# Mutating a minibinder against a YjbQ-like protein

The target is a UPF0047 (YjbQ-like) protein from Branchiostoma.

Target sequence: MADKESRGETVWVQQQIRLTDRGRGCHHITPDVEQALEQTMGLRKFDVGVAHLFLQASTASLALSDRFDPAARYDTEAALSSLIPEKSDIWTRICEGSDDMPALVKNCLVGCNLTIPISNGILNTGHGQGIWLLEHKNYGGGRKLVITVQGMYKPTFNKPLGSLGL

Starting binder sequence: SAMNEQLKSRLEFLLQLAKKKGSDKAVKQIEAAIKELEKNEDDDPALQQAVQRFIMKTIRALGS

Backbone model:
Amino acid sequence: MADKESRGETVWVQQQIRLTDRGRGCHHITPDVEQALEQTMGLRKFDVGVAHLFLQASTASLALSDRFDPAARYDTEAALSSLIPEKSDIWTRICEGSDDMPALVKNCLVGCNLTIPISNGILNTGHGQGIWLLEHKNYGGGRKLVITVQGMYKPTFNKPLGSLGL
Amino acid sequence: SAMNEQLKSRLEFLLQLAKKKGSDKAVKQIEAAIKELEKNEDDDPALQQAVQRFIMKTIRALGS
Repeated sequence: MADKESRGETVWVQQQIRLTDRGRGCHHITPDVEQALEQTMGLRKFDVGVAHLFLQASTASLALSDRFDPAARYDTEAALSSLIPEKSDIWTRICEGSDDMPALVKNCLVGCNLTIPISNGILNTGHGQGIWLLEHKNYGGGRKLVITVQGMYKPTFNKPLGSLGL
Repeated sequence: SAMNEQLKSRLEFLLQLAKKKGSDKAVKQIEAAIKELEKNEDDDPALQQAVQRFIMKTIRALGS
């Protein structure tokens, strides 16, 4: 028999997080995302689902990349700066600062959204993966991240008969 | 899907950078990733994650 009564309707939950101002570079934001998901929608209650992360910025990006090694973050920033240099005569829009057009182009390359599976109450990323904010501006300010979860809660077997002391 | 279209656009941009750098290996790999997305029109989070990881890896390789 299918486990029909233990699966409710798909739920949709959405929240906005304000990420604190960070310097140019790659930053691990997995703790911020996990904390927000738990506090506002109870991430651990989800059996299966999808988290969609959308960064409301055109001059910063999101990526899934190395969770642990700071060298990966430094090398990624260096690689982006090599491919899309801030100081180049190719830029014609310079009134917003020398880092503005390069930041827009970097965002076109890396992207501003992620889709991450949820399994058994956790974000089901690969081993050693973390969620990165890539800040492309020298003085970008805080960034807004919208997280939408679509999923199903775990079956509710949360009222043990033994706990009634009877 | 909208996510697959966005990933394809990023791969096409990355392809132009790979061609400019003269990396025949990266060109072949990027073209294969585009074909894989085209074969799978539905949202597949595992495929999308793999492509996103590939993009980041390729950025590092091309920018080194």

Every structure and effect described here comes from a computer prediction, and none is measured.

## Variant 1: I59L

Ile59, on the binder's third helix, rests against the target's Leu80 and Leu109. What is I59L likely to do to binding?

Prediction: Likely diminish it sharply. The binder can no longer be placed reliably. Leucine is similarly hydrophobic but branches farther from the backbone, so shape probably matters here.

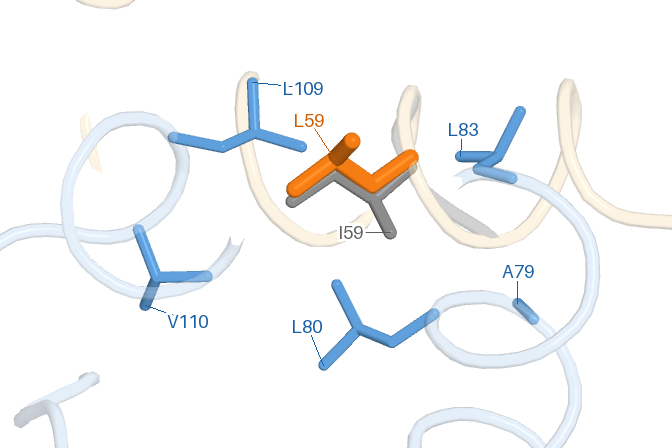
I59L overlaid on the earlier pose near target Leu80 and Leu109, with the old side chain gray, the new one orange and target residues blue. Dashes in these pictures mark polar contacts in a single prediction; some don't hold up in repeat predictions, and the text doesn't count them.

## Variant 2: I55F/M56N

On binder helix 3, Ile55 grazes target Leu109 and Met56 contacts target Ala63. How does I55F/M56N alter the interaction?

Prediction: It is greatly diminished, and the binder's position becomes uncertain. The aromatic ring may crowd the interface, or the short, polar asparagine may give up nonpolar contact. The two effects cannot be separated.

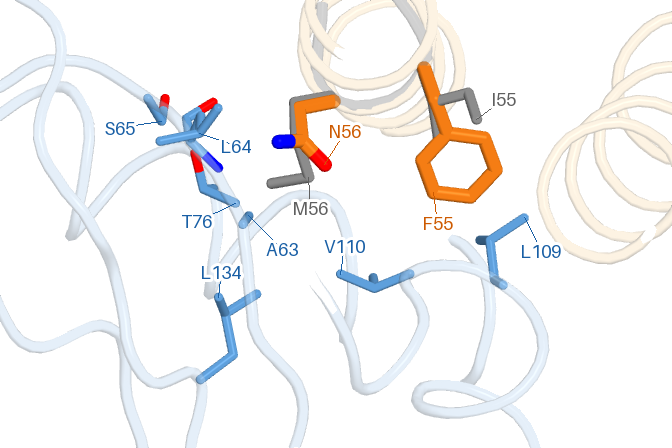
I55F/M56N overlaid on the earlier pose near target Ala63 and Leu109.

## Variant 3: F13W/Q49N

Phe13, on binder helix 1, lies against target Val105 and Leu109, while Gln49 on helix 3 meets target Leu64. If you tried F13W/Q49N, what would you anticipate for binding?

Prediction: A steep decline, with no dependable complex. Tryptophan may be too bulky for the phenylalanine's site, although neither mutation is tested alone.

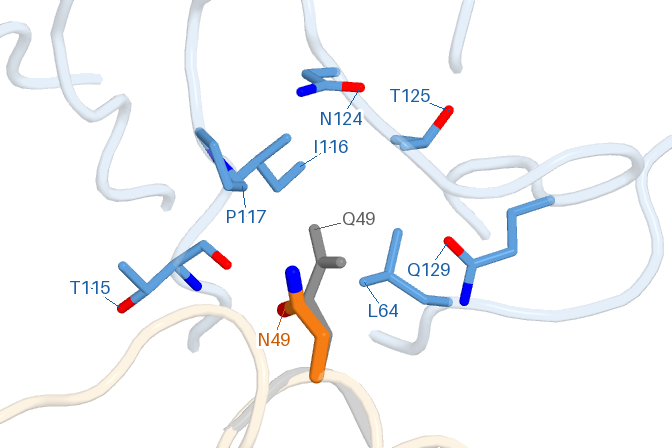
Q49N overlaid on the earlier pose near target Leu64 and Thr115.

## Variant 4: Q52R

Gln52, on binder helix 3, skims the target's Leu64, Asn113, Leu114 and Thr115. What is Q52R likely to do to binding?

Prediction: Likely weaken it greatly. No reliable arrangement emerges. A longer, charged side chain may be hard to accommodate in this version of the binder, but the glutamine's faint contacts explain little.

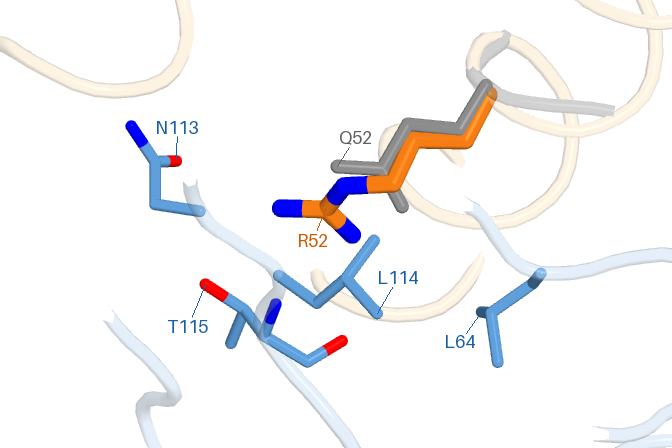
Q52R overlaid on the earlier pose near target Leu64 and Leu114.

## Variant 5: R10N

Arg10, on binder helix 1, lies along target Leu109, Val110 and Gly111 and hydrogen-bonds to the Val110 backbone. How does R10N alter the interaction?

Prediction: It is much diminished, leaving the docking in doubt. Asparagine can donate hydrogen bonds but is probably too short to reach that backbone.

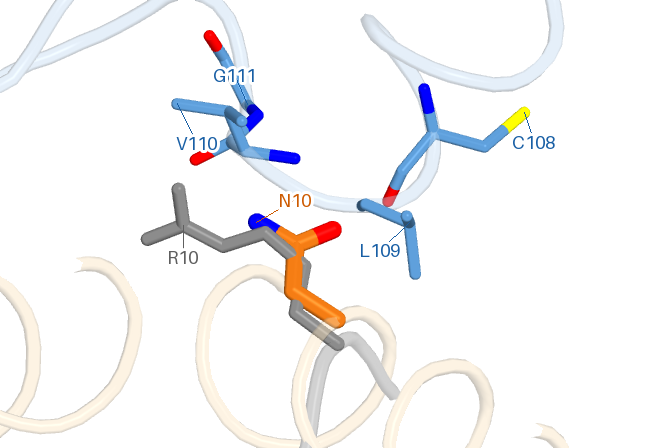
R10N beside target Leu109, Val110 and Gly111.

## Variant 6: R53M

Arg53, on binder helix 3, only brushes target Leu64 and Gln129. What would you anticipate for binding with R53M?

Prediction: An improvement, and this variant replaces the starting design as the current lead. Met53 settles against target Leu64, Ser65 and Gln129, and binder Met56 gains contact with target Trp132. A flexible, uncharged side chain probably suits the surface around Leu64 because it can be buried without stripping water from a charge.

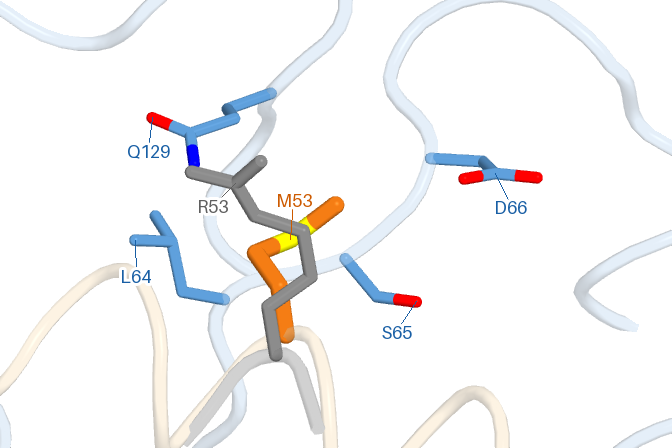
R53M beside target Leu64, Ser65 and Gln129.

## Variant 7: M56N/R60N

In the current lead, Met56 contacts target Ala63, Ser65 and Trp132. One helical turn along, Arg60 hydrogen-bonds to target Ser65 and Thr76 and leans on the latter. What is M56N/R60N likely to do to binding?

Prediction: Likely diminish it severely. The model cannot settle on a complex. Two short asparagines probably cannot replace the methionine's nonpolar bulk and the arginine's reach, though either loss might suffice.

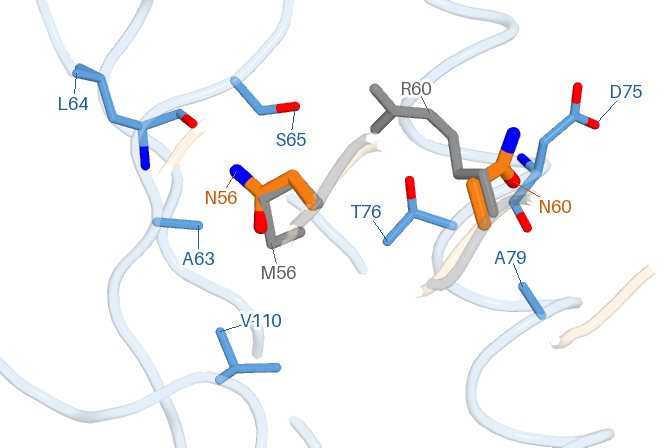
M56N/R60N overlaid on the earlier pose near target Ala63, Ser65 and Thr76.

## Variant 8: Q52R

Binder Gln52, now next to Met53, still lightly touches target Leu64, Asn113, Leu114 and Thr115. How does Q52R alter the interaction in this setting?

Prediction: It is greatly diminished. Arg52 only grazes target Asn113, while binder Phe13 loses target Cys108 and binder Met53 loses target Leu64. In this background, the arginine seems to disturb other contacts while adding little of its own.

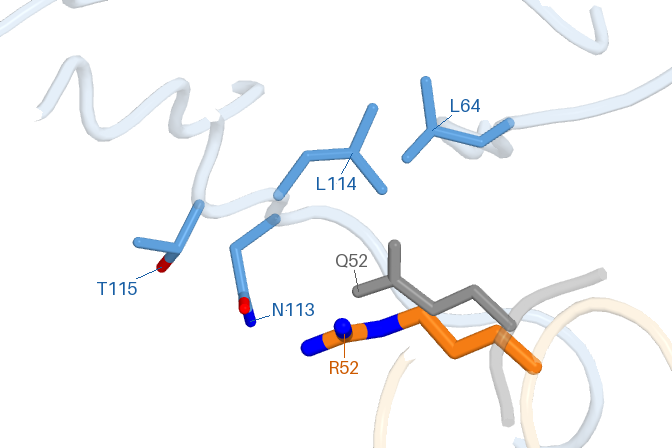
Q52R beside target Leu64, Asn113, Leu114 and Thr115.

## Variant 9: Q6R/L14G

On binder helix 1, Gln6 hydrogen-bonds to target Asn113 and Leu14 rests on target Leu109. What would you expect for binding with Q6R/L14G?

Prediction: A large decline, with no trustworthy placement. Glycine removes a hydrophobic side chain and tends to destabilize helices, which makes L14G a plausible cause. Q6R may also disrupt the hydrogen bond.

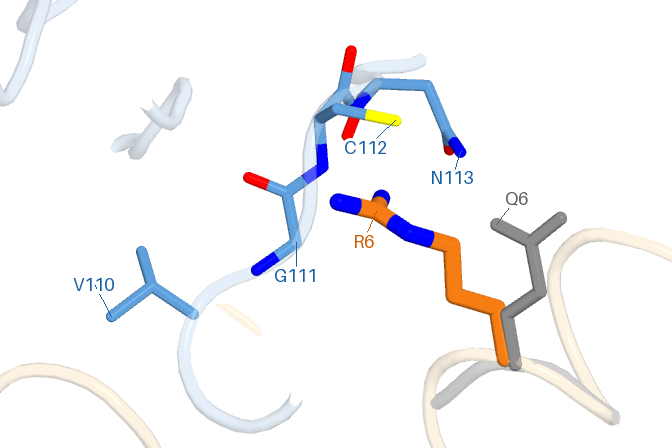
Q6R overlaid on the earlier pose near target Gly111 and Asn113.

## Variant 10: Q48K/I55E

On binder helix 3, Gln48 makes glancing contact with target Thr115, as Ile55 does with target Leu109. What is Q48K/I55E likely to do to binding?

Prediction: Likely reduce it drastically. The binder finds no well-defined position. Glutamate beside a hydrophobic leucine could be costly, but the lysine's part is unknown.

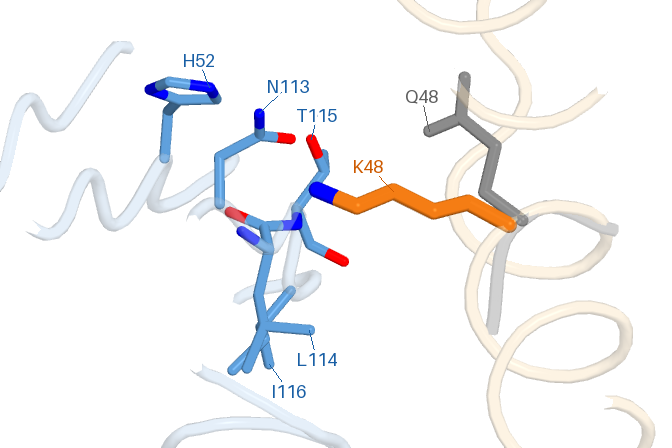
Q48K overlaid on the earlier pose near target Asn113 and Thr115.

## Variant 11: R60H/G63L

Binder Arg60 hydrogen-bonds to target Ser65 and Thr76. Gly63, at the end of the same helix, just meets target Ala79, Ser82 and Leu83. How does R60H/G63L alter the interaction?

Prediction: It is sharply diminished, and the modelled complex is unreliable. Histidine may fall short of the arginine's partners, and leucine may collide with the target helix. Either could be responsible.

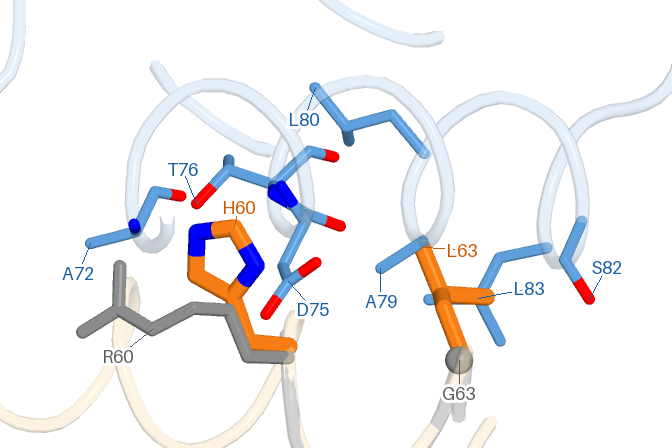
R60H/G63L overlaid on the earlier pose near target Thr76, Ala79, Ser82 and Leu83.

## Variant 12: R10Q/P45I

In the current lead, Arg10 lies against target Leu109, Val110 and Gly111, and Pro45, at the start of helix 3, brushes target Pro117. What would you anticipate for binding with R10Q/P45I?

Prediction: An improvement, and both mutations join the current lead. Gln10 contacts target Leu109 and hydrogen-bonds to the backbone of Leu109 and Val110. One methylene longer than the asparagine of variant 5, it apparently has the necessary reach. Ile45 lays its nonpolar side chain against target Thr115 and Pro117. The gain could come from either mutation or both.

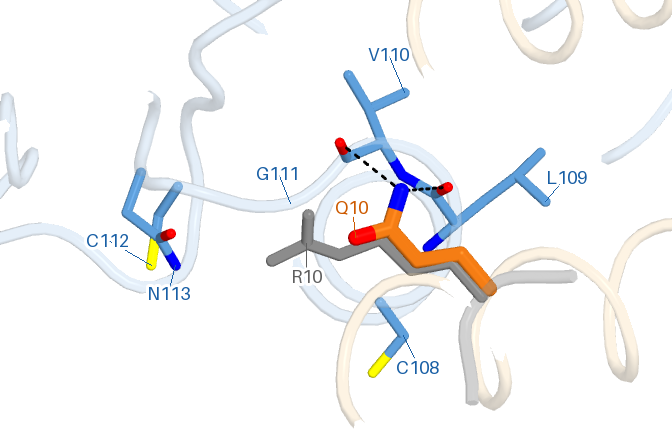
R10Q beside target Leu109, Val110 and Gly111.

## Variant 13: G63N

Binder Gly63 sits at the edge of contact with target Ala79, Ser82 and Leu83. What is G63N likely to do to binding?

Prediction: Likely diminish it greatly. The binder's placement becomes doubtful. Together with variant 11, this suggests little room for a larger side chain, whether polar or nonpolar.

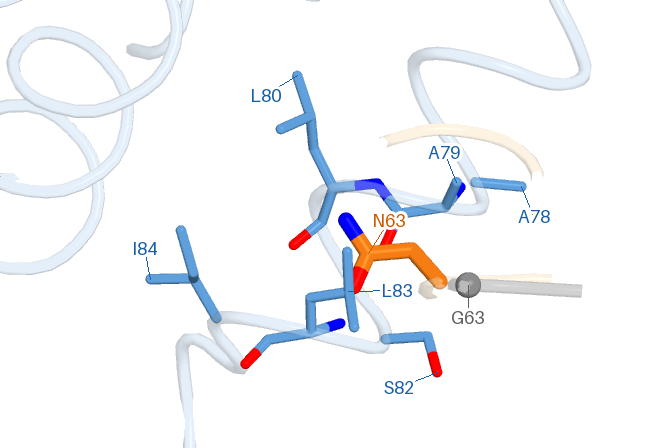
G63N overlaid on the earlier pose near target Ala79, Ser82 and Leu83.

## Variant 14: A46Q

Ala46, early in binder helix 3, has no consistent contact with the target. How does A46Q alter the interaction?

Prediction: It is essentially unaltered, and the current lead keeps alanine. Gln46 finds no lasting partner on the target either, so this position probably lies outside the interface.

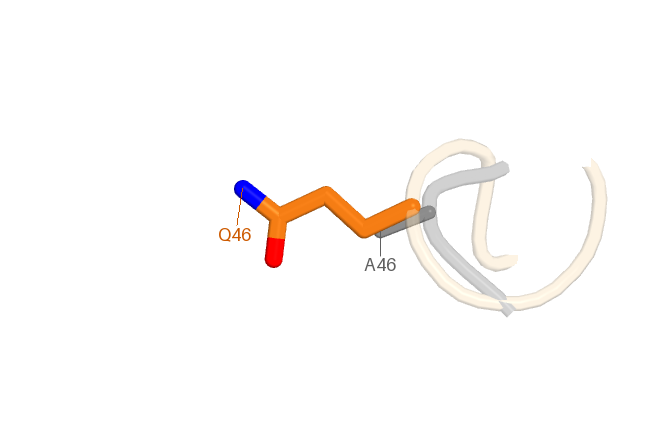
A46Q, with no target residue close enough to be drawn.

## Variant 15: Q49N/Q52R

On binder helix 3, Gln49 rests on target Leu64, and Gln52 skims target Leu64, Asn113 and Leu114. What would you expect for binding with Q49N/Q52R?

Prediction: An improvement, making this the current lead. Asn49 keeps the Leu64 contact and adds a hydrogen bond to the target's Thr115 backbone. Arg52 lies against target Leu64 and Leu114, presumably through its hydrocarbon stem, although binder Met3 loses contact with Leu114.

Both mutations appear in earlier variants with much weaker predicted binding. The shorter Asn49 may make room for Arg52 one turn away, or the R10Q/P45I background may help. These variants cannot distinguish the two explanations.

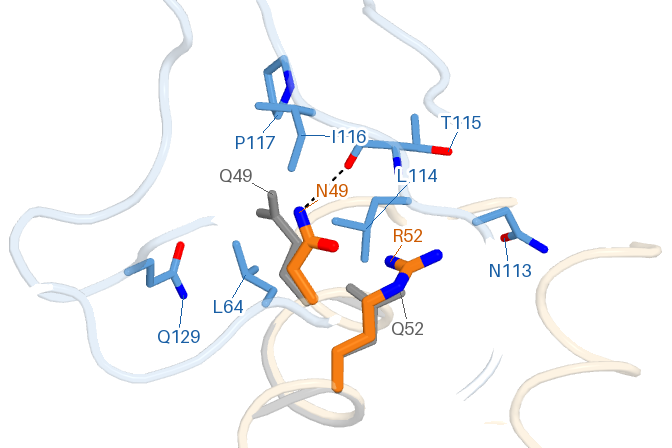
Q49N/Q52R beside target Leu64, Leu114 and Thr115.

## Variant 16: N49R/L62W

Binder Asn49 contacts target Leu64 and hydrogen-bonds to the Thr115 backbone, while Leu62, near the end of helix 3, rests on target Leu83. What is N49R/L62W likely to do to binding?

Prediction: Likely diminish it sharply. No convincing complex forms in the model. Arginine could sacrifice the backbone hydrogen bond, and tryptophan could overfill the space beside Leu83, but neither is tested alone.

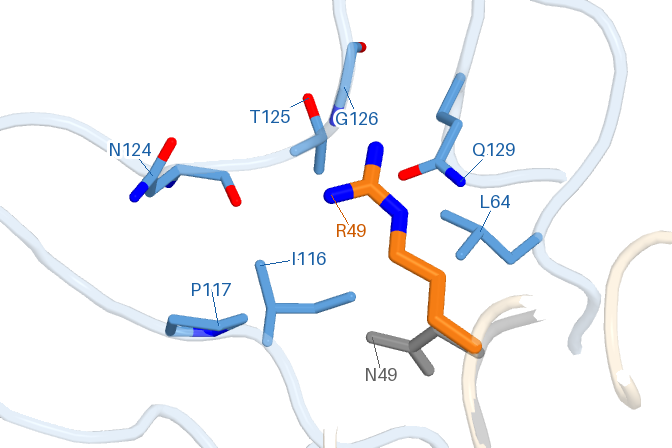
N49R overlaid on the earlier pose near target Leu64, Pro117 and Gln129.

## What the target wants from a binder

The best design is variant 15, carrying R10Q/P45I/Q49N/Q52R/R53M. Its interface is modelled with confidence, and its predicted binding is far better than the starting design's.

Final binder sequence: SAMNEQLKSQLEFLLQLAKKKGSDKAVKQIEAAIKELEKNEDDDIALQNAVRMFIMKTIRALGS

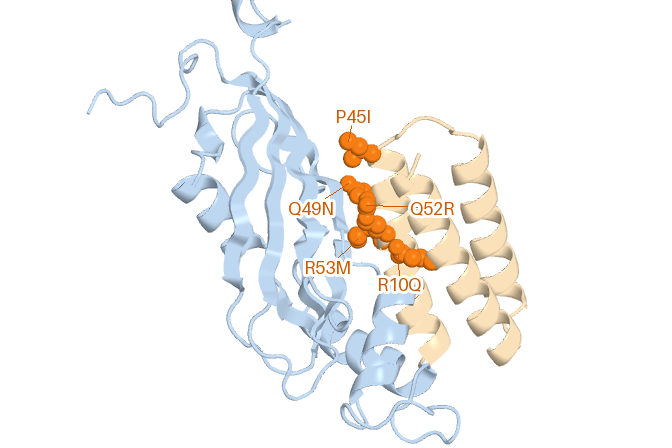
The final complex, with the target pale blue, the binder pale orange and side chains that differ from the start shown as orange spheres.

The predictions favor hydrophobic side chains around the target's helical Leu109, supplied by binder Phe13, Leu14, Leu17 and Ile59. Ile59 also meets target Leu80, and binder Leu62 covers target Leu83. Against the target's strands, they favor methionine at binder position 53 beside Leu64, methionine at 56 beside Ala63, Trp132 and Leu134, and isoleucine at 45 beside Thr115 and Pro117.

Polar side chains appear to need the right length. Binder Gln10 reaches the target backbone at Leu109 and Val110, Asn49 reaches it at Thr115, and Arg60 hydrogen-bonds to target Ser65 and Thr76. Binder Arg52 is favored only in the design that also carries Asn49, Gln10 and Ile45.

The predictions argue against leucine at binder position 59, asparagine at 10 and replacing Gly63 with a larger residue. Less certainly, because the evidence comes from paired mutations, they disfavor tryptophan at 13 or 62, glycine at 14, arginine at 6 or 49, lysine at 48, phenylalanine or glutamate at 55, and shorter polar side chains at 56 or 60.